# Fitting a nanobody to cobalt-precorrin 5A hydrolase

A surface that mixes oily, polar and charged groups poses a chemical problem: a binder must cover the oily parts while replacing the hydrogen bonds that the others lose when water leaves. Here that surface belongs to cobalt-precorrin 5A hydrolase from an unclassified Pseudomonas, and the binder is a 126-residue nanobody. All structures and binding effects described are computed estimates that would need confirming by experiment.

Target sequence, possibly a single domain: MIVIGIGCRRHCVVGALRELLALALVQCPGQVPRGLASHRLKANEPALLALADELRLPLFTYDSPALAHLHPRLTHHSAITLERTGCAGVAESAALAHCEYLTGQPALLRVARIANGQATLAIAQGTP

Starting nanobody: DVQLVESGGGLVQAGGSLRVSCAASGRTSSIYGSGWFRQAPGKEREFVAAINFYDGKTYYADSVKGRFTISRDSAKNTVYLQMNSLKPEDTAVYYCAASRTYYSGGMTSPSDANYWGQGTQVTVSS

Co-folded model of the target and the binder:
């Protein structure tokens, strides 16, 4: 099972999210998405809500204290993101946090952070 | 869409108890959490209690911990706030709120809510 983690700019368009998701899912054959995860600051971002509706998946959000302990496990660290949110990498940390919440076990980054001009995306996979 | 209707408000003496209810109707399957906020005259709307529908976790403002209990009857799509040991400072309009998004720390800010009820008055006399 997998969790899709997403970070994005304000006013990101849903097409930017679909683009990244399509690229990432090619790397996850036979895996079932269980939800979208992001930072609590993105809980009402229209593109994220639209993607969640389109996929029929719930959106889960995590505040910075809930993500802070994942910082050492990230493959990419953003000083700008850290300043704005208190989290150095929203896509990767939210995916890991939610996958571990669902399974109660450590998760792996199946797809490390990918990005375009509007958004970032990562995929965490739960252990078998 | 989703409609929220509060009930159960009223006048109660200090030290007394009161239970308010919030019934949800419409597309209720898209709600992942609910809660209560309150607003006294001249004050901003403040967090009281929240319940997460996904895992059943509850969250309380410090001013009500140990006195108020939030609970849910999923069969009736209704959320309750049991208010015990009421104080005059608890006097306010109590608003039910709901969110279509899960929040790991609870729906503790008015901006977290997507849906609001019209409010029910709770008055605690000294």
């Amino acid at each position: 099972m997998i969790v899709i983690g997403i970070g994005c700019r304000r006013h990101c368009v849903v097409g930017a999210l679909r683009e990244l998701l399509a690229l990432a899912l090619v790397q996850c054959p036979g895996q079932v998405p269980r939800g979208l995860a992001s930072h609590r600051l993105k809980a009402n971002e229209p593109a994220l809500l639209a993607l969640a509706d389109e996929l029929r998946l719930p959106l889960f959000t995590y505040d910075s204290p809930a993500l802070a302990h994942l910082h050492p496990r990230l493959t990419h660290h953003s000083a700008i993101t850290l300043e704005r949110t208190g989290c150095a990498g929203v896509a990767e940390s939210a995916a890991l946090a939610h996958c571990e919440y669902l399974t109660g076990q450590p998760a792996l980054l199946r797809v490390a952070r990918i990005a375009n001009g509007q958004a970032t995306l990562a995929i965490a996979q739960g252990t078998p | 869409d989703v409609q929220l209707v509060e009930s159960g408000g009223g006048l109660v003496q200090a030290g007394g108890s009161l239970r308010v209810s919030c019934a949800a109707s419409g597309r209720t399957s898209s709600i992942y959490g609910s809660g209560w906020f309150r607003q006294a005259p001249g004050k901003e709307r403040e967090f009281v209690a929240a319940i997460n529908f996904y895992d059943g976790k509850t969250y309380y403002a410090d001013s009500v911990k140990g006195r108020f209990t939030i609970s849910r009857d999923s069969a009736k799509n209704t959320v309750y706030l049991q208010m015990n040991s009421l104080k005059p400072e608890d006097t306010a309009v109590y608003y039910c709120a709901a969110s279509r998004t899960y929040y790991s720390g609870g729906m503790t800010s008015p901006s977290d809510a997507n849906y609001w009820g019209q409010g029910t008055q709770v008055t605690v006399s000294s």

Numbering runs sequentially along each chain, without an antibody scheme. Every swap lies in one of the nanobody's binding loops, CDR1, CDR2 or CDR3. Each candidate is made from and compared with the baseline, the best design so far. The first baseline is the starting nanobody, which cannot be placed reliably on the target.

## The CDR2 and CDR3 loops

Do phenylalanine in place of Tyr54 in CDR2 and proline in place of Tyr102 in CDR3 sacrifice predicted binding strength?

Result: Yes, predicted strength is sacrificed. Phenylalanine removes a hydroxyl, while proline removes an aromatic ring and a backbone hydrogen-bond donor. Neither design has a dependable placement, and the loss cannot be assigned to either swap.

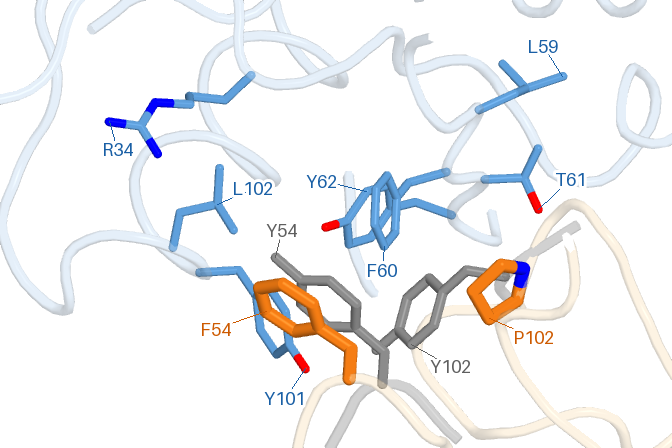
Proline in place of Tyr102 and phenylalanine in place of Tyr54, with old side chains gray, new ones orange, and target residues including Phe60, Thr61 and Tyr101 blue. In every panel, a dashed line is a polar contact in that particular model; the text follows the consensus of the predictions, so the two can differ.

Does leucine in place of Tyr54 cost us anything in modelled binding?

Result: Yes, some modelled binding is lost. Leucine keeps this CDR2 position hydrophobic but gives up the flat ring and its hydroxyl. There are no trustworthy contacts to show whether either matters.

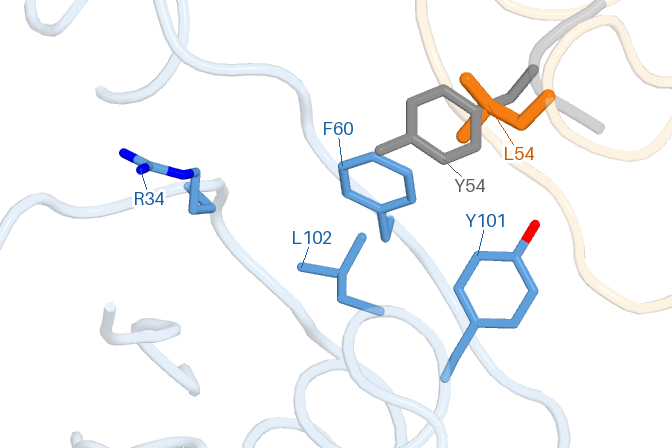
Leucine in place of Tyr54, shown with target Arg34, Phe60, Tyr101 and Leu102.

Is the nanobody expected to bind better with glutamine in place of Asp55 and histidine in place of Tyr103?

Result: No, it is expected to bind worse. CDR2 loses a negative charge, and CDR3 takes a smaller, more polar ring. The binding geometry remains too uncertain to explain why.

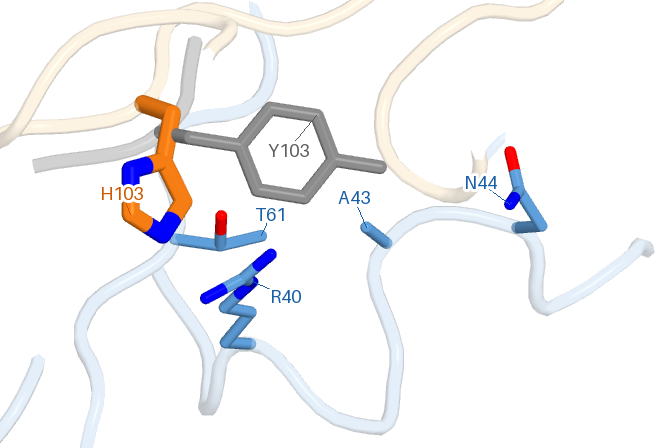
Histidine in place of Tyr103, shown with target Arg40, Ala43, Asn44 and Thr61.

Does the candidate with arginine in place of Tyr54 and valine in place of Ser104 outperform the baseline at predicted binding?

Result: No, it is predicted to underperform. Arginine adds positive charge to CDR2, and valine replaces a CDR3 hydroxyl with a branched hydrocarbon. Either could be responsible.

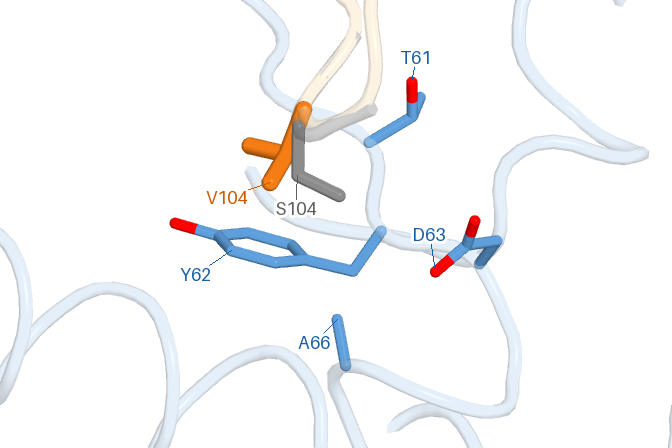
Valine in place of Ser104, shown with target Thr61, Tyr62, Asp63 and Ala66.

With arginine in place of Tyr102, is computed binding tightened or loosened?

Result: Loosened, by the look of the prediction. A flexible, charged chain may be a poor substitute for a large ring at this CDR3 position, though no reliable structure backs that inference.

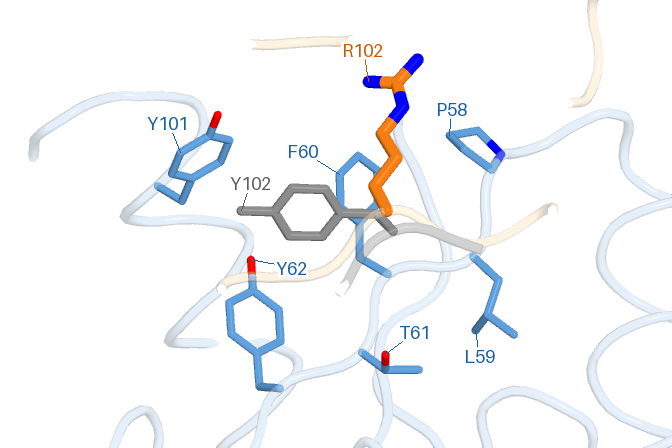
Arginine in place of Tyr102, shown with target Pro58 through Tyr62 and Tyr101.

Is the candidate with lysine in place of Tyr54 predicted to bind more strongly?

Result: No, it appears weaker in the model. Both leucine and lysine now fall short as lone swaps, suggesting that the starting nanobody prefers tyrosine here. Its contacts remain unknown.

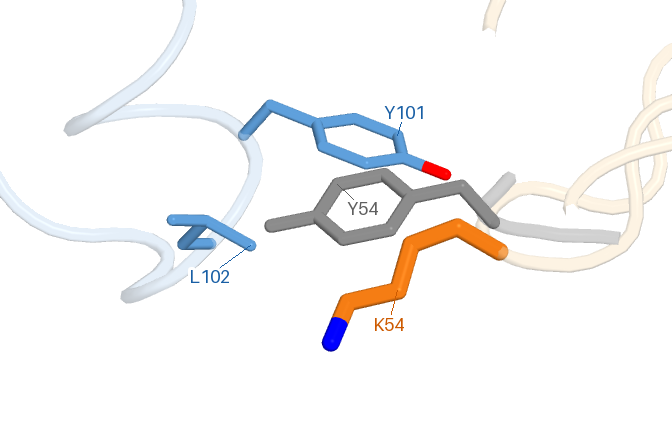
Lysine in place of Tyr54, with the old binder laid onto the new pose and target Tyr101 and Leu102 drawn.

## The middle of CDR3

Do phenylalanine in place of Thr101, phenylalanine in place of Tyr103 and threonine in place of Ser104 sacrifice predicted strength?

Result: Yes, predicted strength drops. Together the swaps make CDR3 bulkier and more hydrophobic, yet the added oily surface does not settle the nanobody into a credible position.

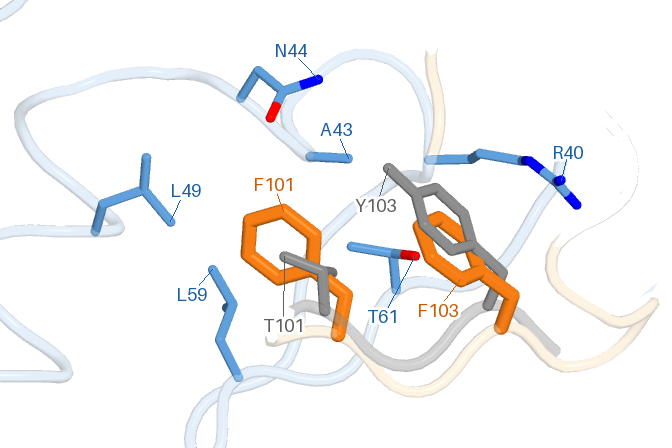
Phenylalanine in place of both Thr101 and Tyr103, with target residues including Arg40, Ala43, Leu49 and Leu59.

Do serine in place of Tyr103 and tryptophan in place of Ser104 cost us any computed binding?

Result: Yes, computed binding falls. The pair effectively moves aromatic bulk one step along CDR3. With the placement still unresolved, the missing ring and the added one are equally plausible causes.

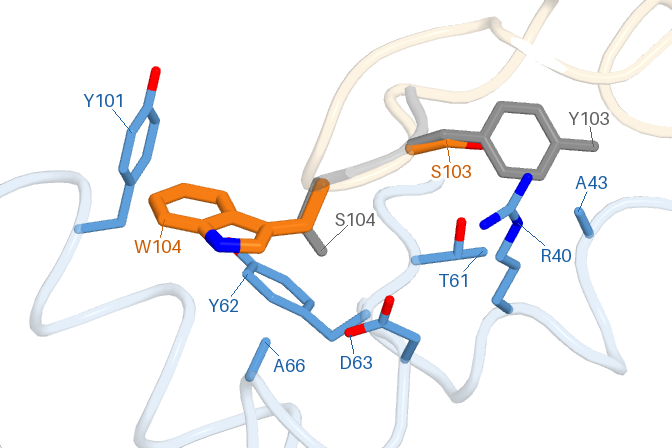
Tryptophan in place of Ser104 and serine in place of Tyr103, with target residues including Arg40, Tyr62 and Asp63.

Is binding predicted to be better with glutamine in place of Asp55 and threonine in place of Ser104?

Result: No, the prediction is worse. Threonine keeps the CDR3 hydroxyl and adds a methyl group near the backbone, while glutamine lengthens and neutralizes the CDR2 side chain. No dependable contacts explain the decline.

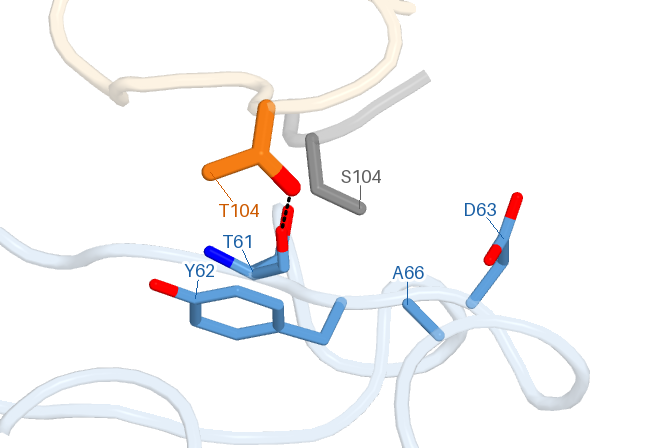
Threonine in place of Ser104, shown with target Thr61, Tyr62, Asp63 and Ala66.

Does the candidate with histidine in place of Tyr102 outperform the baseline in modelled binding?

Result: No, it underperforms in the model, again without a clear placement. Taken with arginine, this suggests that binder position 102 prefers a more hydrophobic ring.

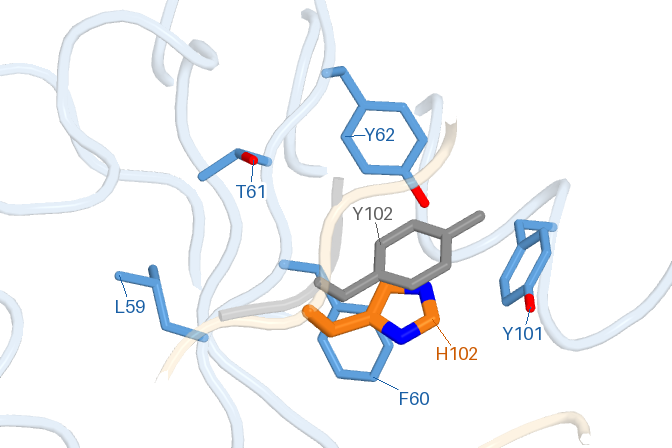
Histidine in place of Tyr102, shown with target Leu59 through Tyr62 and Tyr101.

With valine in place of Thr101, phenylalanine in place of Tyr102 and serine in place of Gly105, is predicted binding tightened or loosened?

Result: Tightened, according to the prediction, and the nanobody now has a well-defined position. Its Val101 rests against target Ala43, Leu59 and Thr61. Its Phe102 lies against target Phe60 and Tyr101 and forms backbone-to-backbone hydrogen bonds with target Leu59 and Thr61. Its Ser105 hydrogen-bonds to target Asp63.

CDR3 thus pairs with a target strand, much as neighbors do in a beta sheet. Shedding the hydroxyls at binder positions 101 and 102 may make that stretch easier to bury, but no swap can be credited alone. All three enter the baseline.

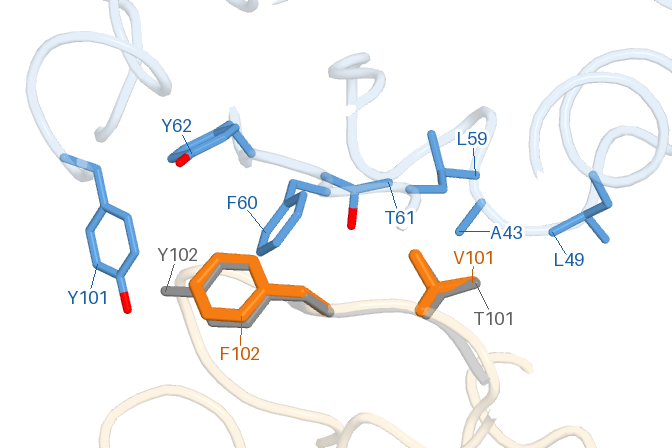
Phenylalanine in place of Tyr102 and valine in place of Thr101, with target residues including Leu59, Phe60, Thr61 and Tyr101.

## Around the target strand

Is the candidate with asparagine in place of Ser104 predicted to bind more strongly?

Result: Yes, it is predicted to bind far more strongly. In CDR3, Ser104 already pairs with the backbone of target Thr61, touches target Tyr62 and hydrogen-bonds to the backbone of target Asp63. Asparagine keeps all of this and adds a hydrogen bond to the Asp63 side chain.

The longer amide, which can both donate and accept, probably reaches a partner that serine misses. The gain comes even though the backbone of binder Gly106 loses its hydrogen bond to target Arg40. Asn104 is carried forward.

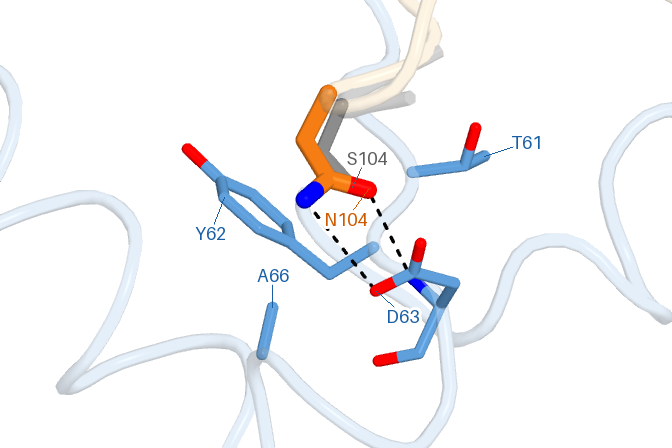
Asparagine in place of Ser104, shown with target Thr61, Tyr62, Asp63 and Ala66.

Do glycine in place of Asp55 in CDR2 and tyrosine in place of Gly106 in CDR3 sacrifice modelled strength?

Result: Yes, modelled strength is sacrificed. Binder Asp55 presses against target Tyr101 and hydrogen-bonds to it, whereas glycine only grazes it. The new tyrosine, like the glycine before it, hardly reaches target Arg40.

Neighbors shift too. Binder Tyr54 gains a backbone hydrogen bond to target Tyr101 but leaves target Leu102. Binder Asn104 and Ser105 lose hydrogen bonds to the target Asp63 side chain, with Ser105 now resting against it and bonding to target Arg40. The losses seem to outweigh the gains, and neither swap is kept.

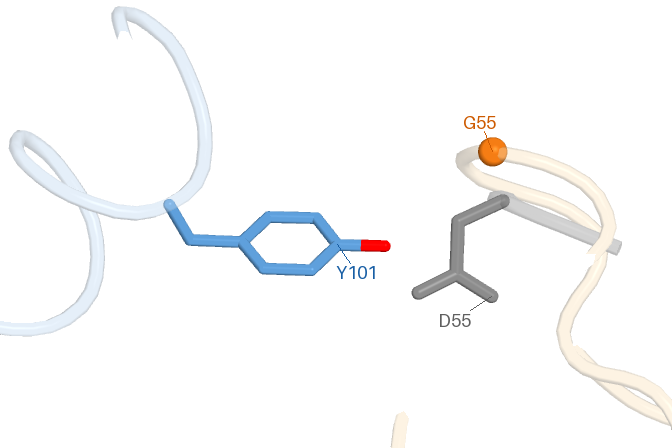
Glycine in place of Asp55, shown with target Tyr101.

Do arginine in place of Tyr54 and threonine in place of Val101 cost us any predicted binding?

Result: Yes, a great deal of predicted binding is lost. Binder Tyr54 covers target Phe60, Tyr101 and Leu102, of which arginine retains only Tyr101. Threonine keeps valine's contact with target Leu59 and adds target Thr61, so lost contact is no explanation there. Both swaps bring polar groups to hydrophobic neighbors, a plausible penalty that cannot be divided between them. The baseline stays.

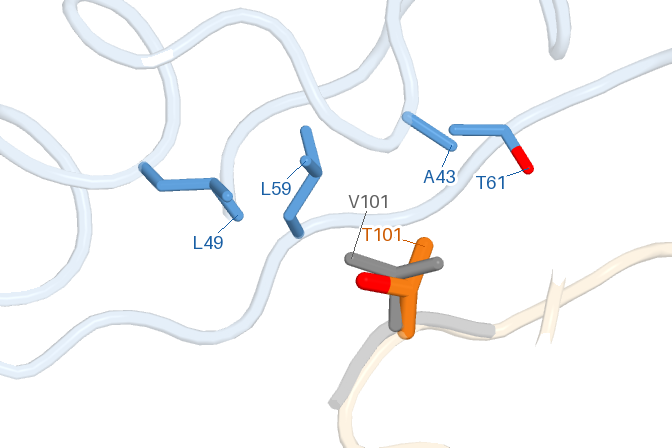
Threonine in place of Val101, shown with target Ala43, Leu49, Leu59 and Thr61.

Is the nanobody expected to bind better with arginine in place of Tyr103?

Result: No, it is expected to bind far worse. The CDR3 tyrosine lies against target Arg40 and Ala43, while arginine merely brushes target Ala43, Asn44 and Thr61. The backbone of binder Ser111 also loses its hydrogen bond to target Asn44. Lost packing and a positive charge near target Arg40 are likely causes, and Tyr103 remains.

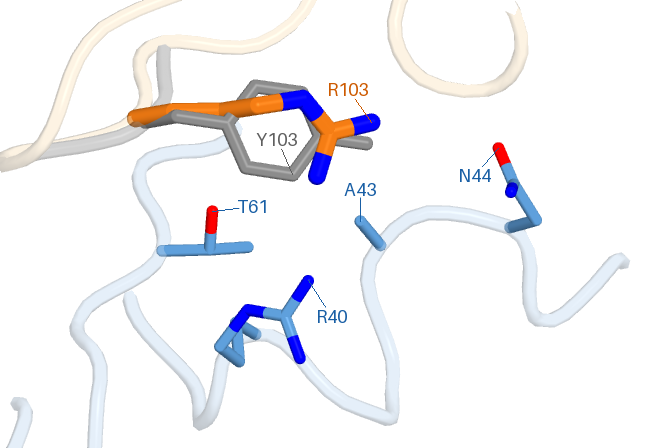
Arginine in place of Tyr103, shown with target Arg40, Ala43, Asn44 and Thr61.

## CDR1 and CDR2 at the aromatic patch

Does the candidate with methionine in place of Tyr32 and leucine in place of Tyr54 outperform the baseline at computed binding?

Result: Yes, it is computed to outperform. In CDR1, Tyr32 touches target Pro58, and the flexible methionine reaches target Phe60 as well. In CDR2, leucine keeps contact with target Phe60 and Tyr101 but gives up target Leu102.

The two nonpolar chains may fit better around Phe60. Leucine alone fares worse in the starting nanobody, so either its effect depends on its surroundings or methionine makes up for it. Both swaps join the baseline.

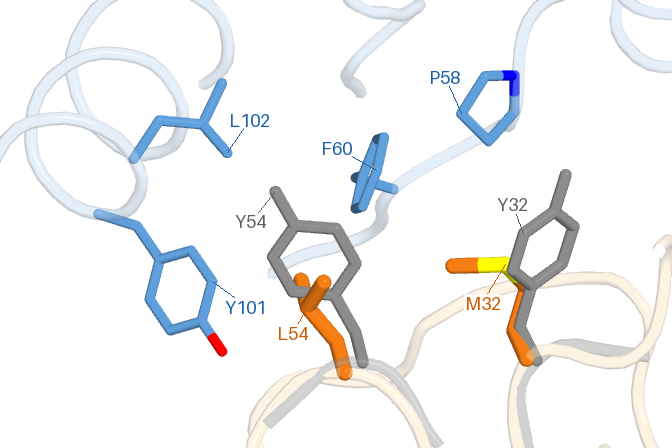
Leucine in place of Tyr54 and methionine in place of Tyr32, shown with target Pro58, Phe60, Tyr101 and Leu102.

With glutamine in place of Leu54, is modelled binding tightened or loosened?

Result: Seemingly neither, as the predictions are about equal. Glutamine stays against target Phe60 but lacks leucine's contact with target Tyr101. This CDR2 position apparently tolerates a neutral polar chain in this setting. The baseline keeps leucine.

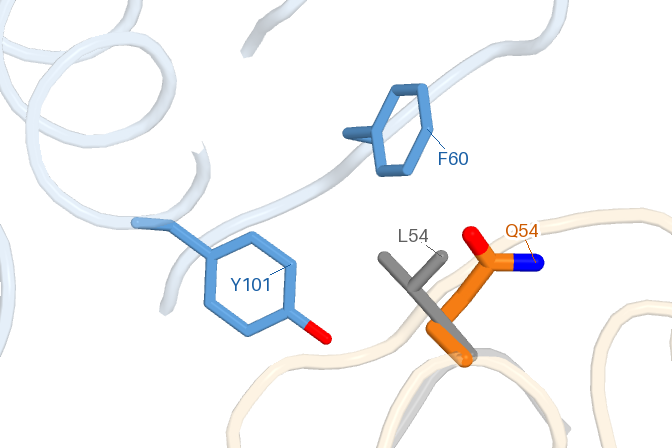
Glutamine in place of Leu54, shown with target Phe60 and Tyr101.

## The whole interface

The best design carries Met32, Leu54, Val101, Phe102, Asn104 and Ser105. It is predicted to bind far better than the start, through a confidently modelled interface.

Final nanobody: DVQLVESGGGLVQAGGSLRVSCAASGRTSSIMGSGWFRQAPGKEREFVAAINFLDGKTYYADSVKGRFTISRDSAKNTVYLQMNSLKPEDTAVYYCAASRVFYNSGMTSPSDANYWGQGTQVTVSS

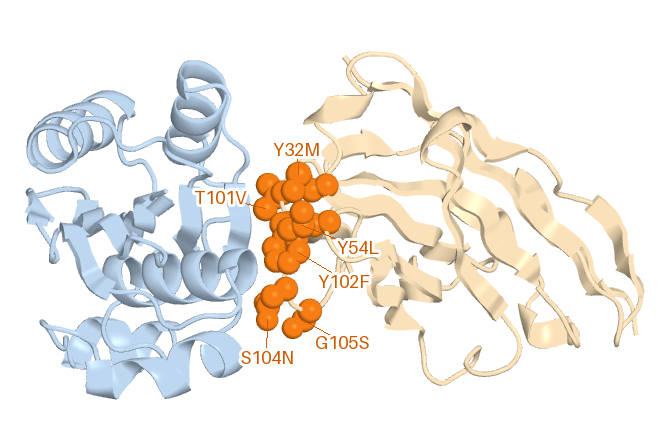
The final complex, with the target pale blue, the binder pale orange and side chains that differ from the start as orange spheres.

The predictions favor a CDR3 whose backbone, at positions 102 and 104, pairs with the target strand at Leu59 and Thr61. Its side chains run from nonpolar to polar: a compact valine at 101, a hydrophobic ring at 102, tyrosine at 103 against target Arg40 and Ala43, then asparagine and serine bonding to target Asp63. Asn104 is the only gain traced to a single swap.

Around this core, the favored binder covers target Phe60 with Met32 and an uncharged residue at 54, and keeps Asp55 bonded to target Tyr101. Salt bridges join binder Arg100 to target Asp53 and binder Asp112 to target Arg40, though no swap tests them.

The predictions argue against arginine at binder position 103 and, on the less certain starting design, against arginine or histidine at 102 and lysine at 54. Arginine at 54, removal of Asp55, proline at 102, and valine, threonine or tryptophan at 104 also deserve caution, although they appear only in losing combinations.